Substitutions in a minibinder against a PadR-family protein

The target was a transcription regulator PadR N-terminal domain-containing protein from a Candidatus Bathyarchaeota archaeon.

Target sequence: MGEGYNNVYSLPPTTSHPENSGVKNKLFHSIPFNWFEFMEAGRTLIHFTLRSLNRIIILSLLSRASLSGYRVTKEMRRITGRKYNVGVIYPILYQLEGDGLILGEWVEQGRRRIKKYSITEKGRRLLQEVREFFKGPIREILLDLLGNESSE

Starting design, a 73-residue minibinder: MDEFRRKFAELSPEGQEELIAKLIRIMPFDPEQREAIRAFLSDESPGQEARLYERLAPEQIEDFRMFLEDYFQ

Here is the predicted structure of the unmutated complex.
Amino acid sequence: MGEGYNNVYSLPPTTSHPENSGVKNKLFHSIPFNWFEFMEAGRTLIHFTLRSLNRIIILSLLSRASLSGYRVTKEMRRITGRKYNVGVIYPILYQLEGDGLILGEWVEQGRRRIKKYSITEKGRRLLQEVREFFKGPIREILLDLLGNESSE
Amino acid sequence: MDEFRRKFAELSPEGQEELIAKLIRIMPFDPEQREAIRAFLSDESPGQEARLYERLAPEQIEDFRMFLEDYFQ
Repeated sequence: MGEGYNNVYSLPPTTSHPENSGVKNKLFHSIPFNWFEFMEAGRTLIHFTLRSLNRIIILSLLSRASLSGYRVTKEMRRITGRKYNVGVIYPILYQLEGDGLILGEWVEQGRRRIKKYSITEKGRRLLQEVREFFKGPIREILLDLLGNESSE
Repeated sequence: MDEFRRKFAELSPEGQEELIAKLIRIMPFDPEQREAIRAFLSDESPGQEARLYERLAPEQIEDFRMFLEDYFQ
């Protein structure tokens, strides 16, 4: 039950428009800066950035190894520092599988079975297109965001 | 797990079926595993927990626990 339309972002109900954000001490003629709205906007931006990257990160993980949904969840938590639960990760796996980007296979171990996922050739081609996109002009902006760590 | 079995028992019959349906829709289980999960949640006899651990891989047990934690939050 994926919601492809769920990318529509609803604005917070606290203001009719964000132009009036901020809190200023004692200067009643200044445009107020709302610190809570600023901090909330920052958390929202990070949240949607990670949501946009989840599919790419999961594809990259599965290009390196065949993993169960449990392992994908653990790796996503480790990489992003964010809490993920089964209600977030497994629907993404189903979407990727439905798109033919990954393949789920039941693996037997004794009397038990667990489903593991691996990337398909279609998935690898998509990752290559993503790689080429990030190697293009956007690369310099991303390196600026990271500072001068290891630019070549 | 005892806390979650109690919370499950407090659900209406319709709520119990809704939880199980959501769990099965979200996480991949084979039919034998589904039966073990249903028996574990619905029957508090001592053998049902042992049967659950016998049928589900450790990673599935952890995912099942995570689902229950999220569902009852």

All structures were computed, and every change in binding reported here is a prediction rather than a measurement.

The binder's Ile26, Met27 and Pro28, in helix 2 and the following loop, lay against a target surface including Val86, Tyr90 and Trp106. Binder helix 5 ran along the target's Tyr70, Thr73 and Val86, with Glu59 reaching the target's Ser68 and Arg71. The binder's Gln33, Gln60 and helix 4 formed hydrogen bonds to target Arg112 and Arg113. Each mutant was compared with the parent, the best design up to that point.

Binding with Arg25→Lys/Tyr53→His/Phe67→Val was predicted to worsen. Lys25 only grazed the target's Tyr94, as arginine had, and His53 kept the backbone hydrogen bond to target Arg112. The smaller Val67 gave up most of the packing on target Val86, and Glu59 lost its salt bridge to target Arg71. Looser seating of helix 5 was a plausible, unisolated cause.

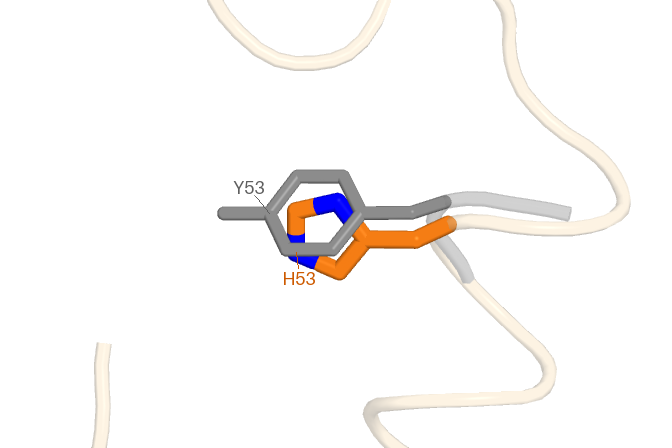
Tyr53→His, with the old side chain gray and the new one orange; target residues, blue in close-ups, are too distant to be drawn here. Throughout, dashed lines are the polar contacts of just the one model drawn; some don't hold up in repeat predictions, and the text doesn't count them.

The Arg25→Leu/Asp30→Gln/Glu59→Ile mutant was predicted to be a far weaker binder than the parent, and could not be placed reliably on the target. Asp30 and Glu59 had paired with the target's Arg113 and Arg71, respectively. Neither replacement could form a salt bridge, though no single substitution could be blamed.

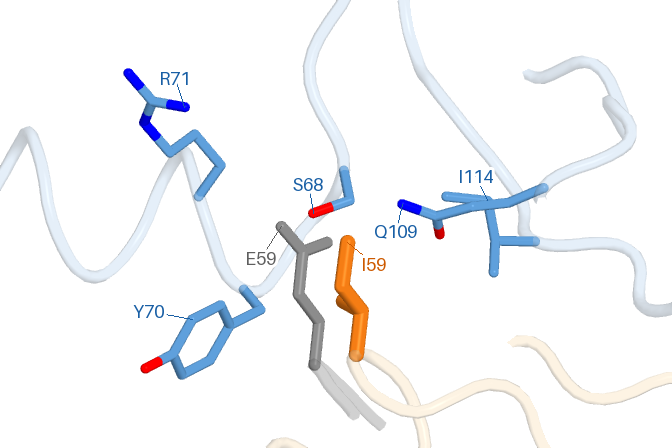
Glu59→Ile with target Ser68, Tyr70, Arg71, Gln109 and Ile114.

The model suggested that Gln33→Asn/Pro58→Thr/Glu59→Phe left affinity far lower than before, with no dependable complex. Pro58 had hardly met the target. Asparagine shortened the side chain that bonded to the backbone of target Arg113, while phenylalanine put a nonpolar ring where a carboxylate had engaged target Ser68 and Arg71. Either could have contributed.

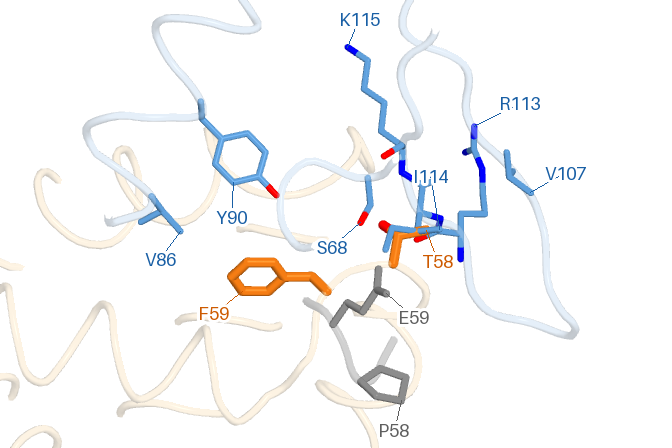
Glu59→Phe and Pro58→Thr laid onto the parent's pose, with target residues including Ser68, Tyr90 and Ile114.

The predicted effect of Phe29→Arg on affinity was strongly detrimental, and the binder's position became uncertain. Phe29 had only brushed the target's Trp106, so direct contacts did not explain this. The ring may have supported its own loop, or the added positive charge may have been unwelcome near a basic target surface.

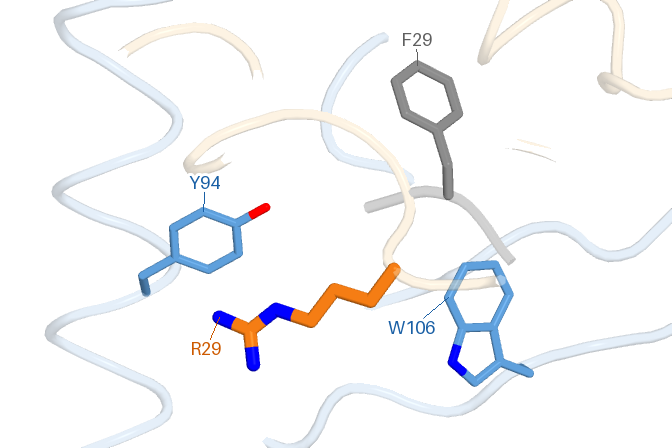
Phe29→Arg with target Tyr94 and Trp106.

In the modeled complex, Ala57→Leu was an affinity-enhancing change. Alanine, in the loop before helix 5, had scarcely reached the target's Arg112 and Ile114. Leucine packed against both and against target Gln109, probably filling space that a methyl group left open. Some packing shifted elsewhere, with Ile26 leaving target Gly87 and Met66 meeting target Tyr70. This mutant became the parent.

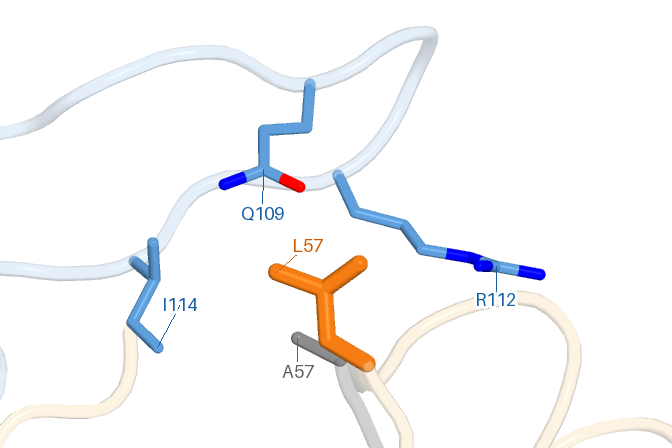
Ala57→Leu with target Gln109, Arg112 and Ile114.

Modeling suggested that Ile26→Ala/Pro28→Ala/Glu59→Tyr greatly loosened binding, and it gave no trustworthy arrangement. The alanines trimmed side chains that had rested on the target's Tyr90, and tyrosine replaced the acid bonded to target Ser68. Separate parts of the interface were altered together, so their shares of the loss were unknown.

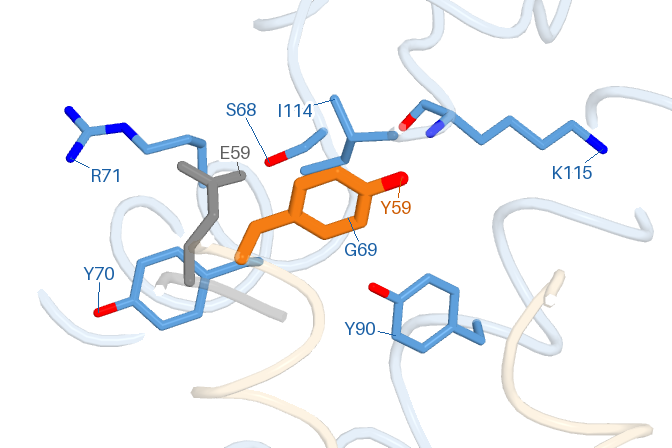
Glu59→Tyr laid onto the parent's pose, with target residues including Ser68, Tyr70 and Arg71.

Binding with Ile26→Leu/Glu54→Gln/Glu59→Asp was predicted to improve. Leu26 kept the contact with target Tyr90 and the backbone hydrogen bond to Tyr94, and added packing on the target's Val86, Gly87 and Pro91. Asp59 still bonded to target Ser68 and made a salt bridge with Arg71, though it no longer packed on Ile114. Gln54 gave up a salt bridge to target Arg111 and a backbone bond to Arg112, which the binder's Leu56 now engaged. A better-fitting leucine and a well-placed short acid may both have helped. All three substitutions were carried forward.

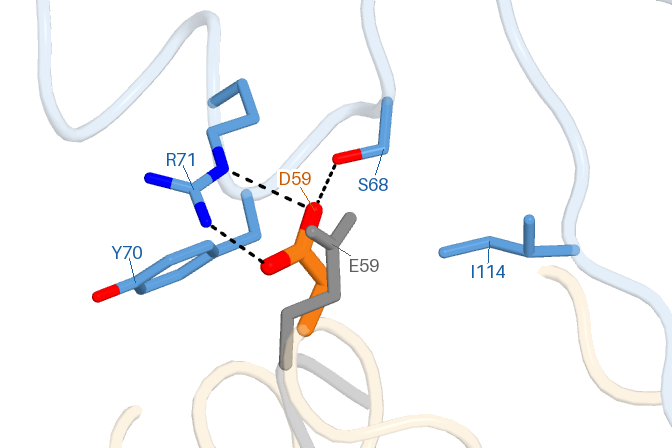
Glu59→Asp with target Ser68, Tyr70, Arg71 and Ile114.

The Asp30→Val mutant was predicted to be neither appreciably stronger nor weaker than the parent. It traded the salt bridge with target Arg113 for packing on target Trp106. That charge pair therefore seemed dispensable, at least when a nonpolar contact took its place. The parent was retained.

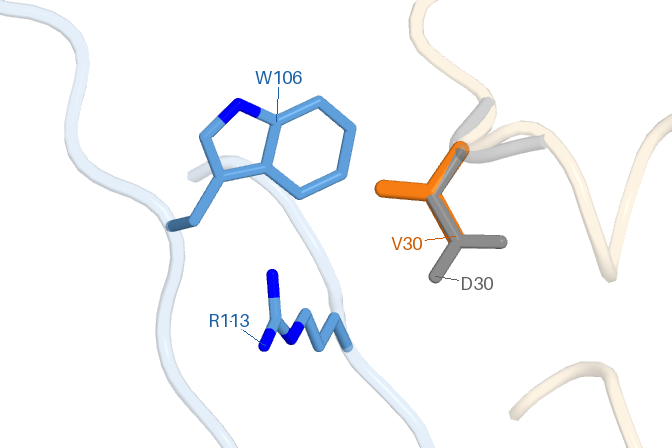
Asp30→Val with target Trp106 and Arg113.

The model put affinity with Pro28→Gly/Leu57→Gln/Met66→Phe far below the parent's and found no convincing placement. Glycine removed a rigid ring that had sat against the target's Tyr90, Trp106 and Lys115. Glutamine made the packing residue at 57 polar, and phenylalanine replaced a flexible chain fitted among target Tyr70, Thr73 and Val86. Any of these could have disturbed the fit.

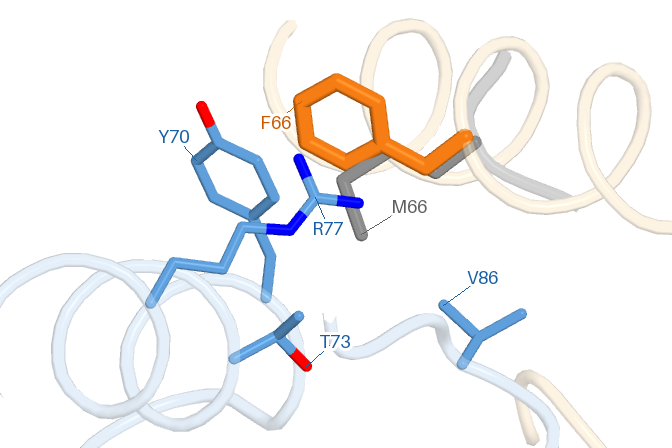
Met66→Phe laid onto the parent's pose, with target Tyr70, Thr73, Arg77 and Val86.

The expected effect of Leu56→Phe/Asp59→Asn/Phe67→Ser on affinity was severely detrimental, with the binding geometry unresolved. Asparagine kept aspartate's size but lacked the charge to pair with target Arg71. Serine removed the ring lying on target Val86, and Phe56 added bulk where the binder's backbone met target Arg112. These effects could not be separated.

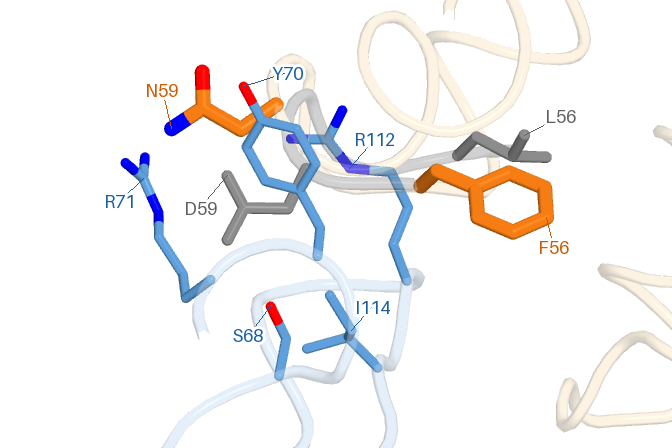
Asp59→Asn and Leu56→Phe laid onto the parent's pose, with target Ser68, Tyr70, Arg71, Arg112 and Ile114.

In the computed complex, Asp59→Gly was a strongly affinity-reducing change. The hydrogen bond to target Ser68 and the salt bridge to Arg71 disappeared, leaving only a faint touch on the target's Tyr70. Glycine may also have destabilized helix 5. This single substitution supported a need for an acid at 59, consistent with the poor showing of mutants carrying isoleucine, phenylalanine, tyrosine or asparagine there.

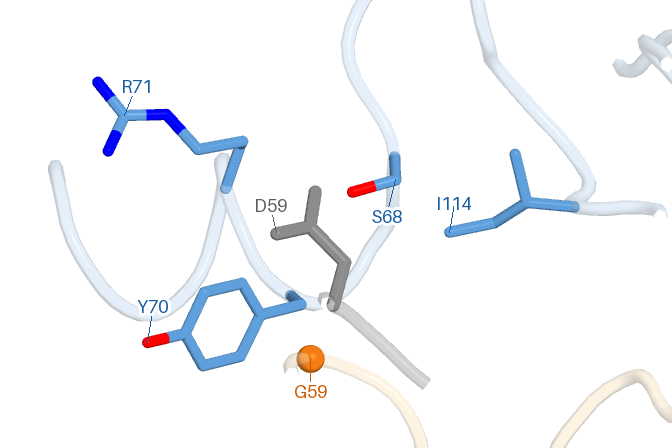
Asp59→Gly with target Ser68, Tyr70, Arg71 and Ile114.

The modeled complex suggested that Tyr53→Trp left binding essentially unchanged. Like tyrosine and histidine, tryptophan bonded to target Arg112 through its backbone, which probably explained why a larger ring added nothing. Tyr53 was kept.

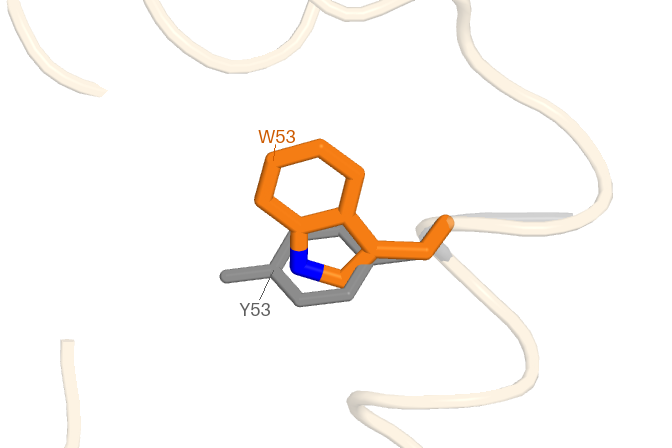
Tyr53→Trp, with no target residue near enough to be drawn.

Binding with Glu62→Asp was expected to worsen. Both acids packed on the target's Tyr70, and Met66 gained a contact with target Asn85, so the contacts offered no clear explanation. Aspartate's shorter reach or lower helix propensity may have been responsible.

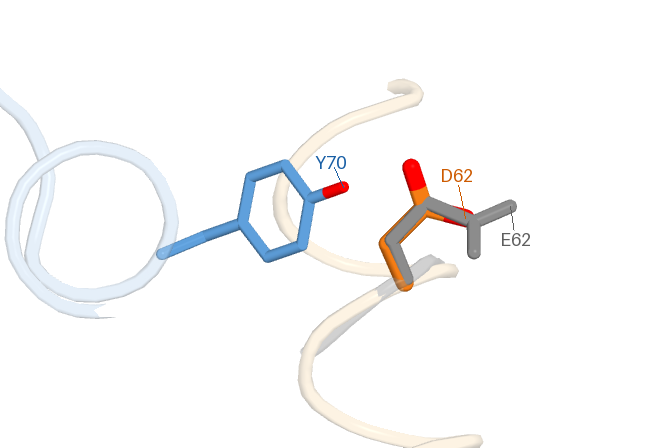
Glu62→Asp with target Tyr70.

The Gln60→Trp mutant was computed to be a much weaker binder than the parent, with no reliable docked position. Glutamine had hydrogen-bonded to the backbone of target Arg113 while packing on target Ile114. A bulky indole probably could neither fit that space nor reproduce the bond.

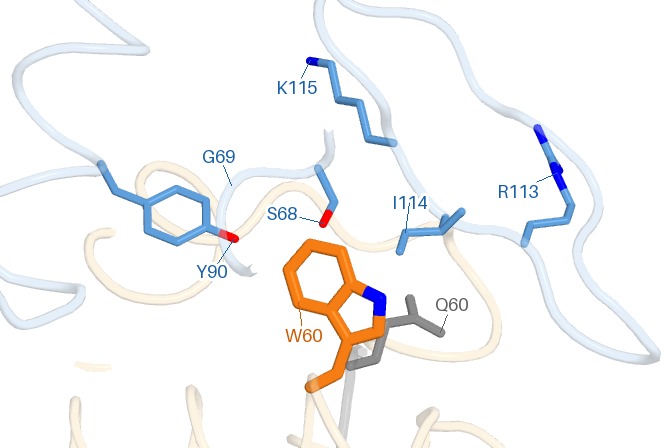
Gln60→Trp with target residues including Tyr90, Arg113, Ile114 and Lys115.

The model suggested that Leu52→Phe/Arg55→Leu/Phe64→Val left affinity higher than before. Positions 52 and 64 made no lasting target contact in either design, and Leu55 only skimmed the target's Arg111 and Arg112. Met66 gained packing on target Arg77. Removing a positive charge near target arginines may have helped, as may repacking within the binder, but the contacts did not settle it. This mutant became the parent.

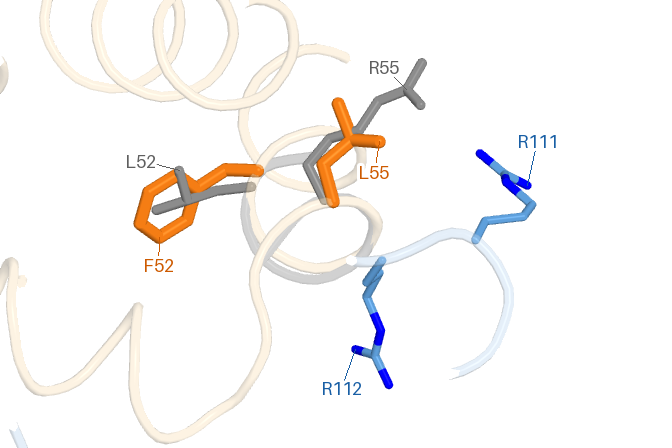
Arg55→Leu and Leu52→Phe with target Arg111 and Arg112.

The predicted effect of Gln33→Asn on affinity was highly detrimental, and no credible complex emerged. One methylene shorter, asparagine probably could not reach the backbone of target Arg113. Since it was so damaging alone, it might also have sufficed to spoil the earlier triple mutant containing it.

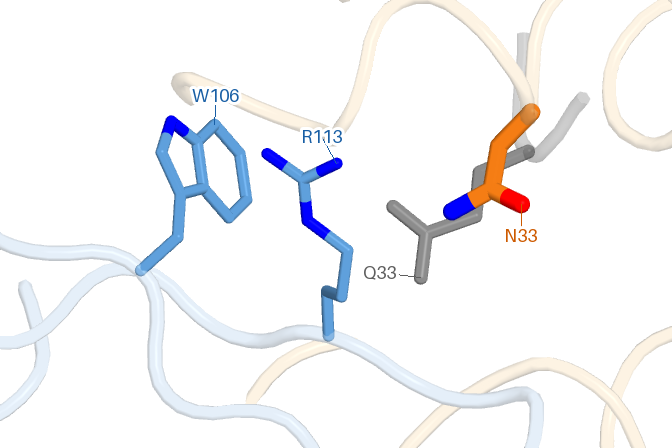
Gln33→Asn with target Trp106 and Arg113.

The best design overall carried Ile26→Leu/Leu52→Phe/Glu54→Gln/Arg55→Leu/Ala57→Leu/Glu59→Asp/Phe64→Val. It was predicted to bind far better than the starting design, through a confidently modeled interface.

Final sequence: MDEFRRKFAELSPEGQEELIAKLIRLMPFDPEQREAIRAFLSDESPGQEARFYQLLLPDQIEDVRMFLEDYFQ

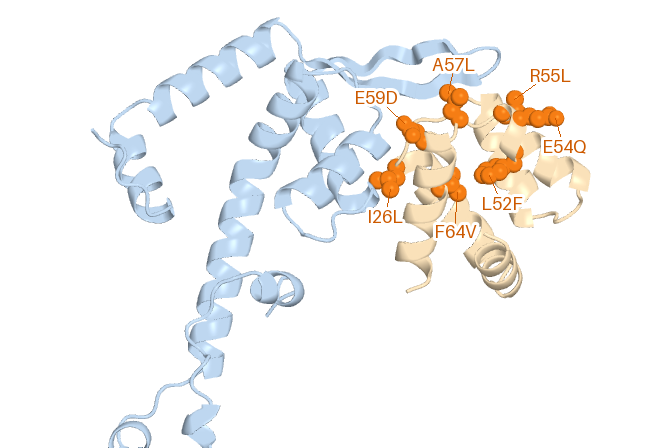
The final complex, with the target pale blue, the binder pale orange and side chains that differ from the start as orange spheres.

For this target, the predictions favored an acid at binder position 59, facing target Ser68 and Arg71, and glutamines at 33 and 60, bonded to the backbone of target Arg113. They favored leucine at 57 against the target's Gln109, Arg112 and Ile114. The best design also covered the target's Val86 and Tyr90 region with nonpolar Leu26, Met27 and Pro28, and lined target Tyr70 with Glu62, Asp63 and Met66, although most of these were not tested singly. Position 30 tolerated valine and position 53 tryptophan, without gain. The predictions argued against losing the acid at 59, shortening Gln33 or Glu62, placing a bulky ring at 60, or replacing Phe29 with arginine, and less conclusively against shrinking Pro28 or Phe67.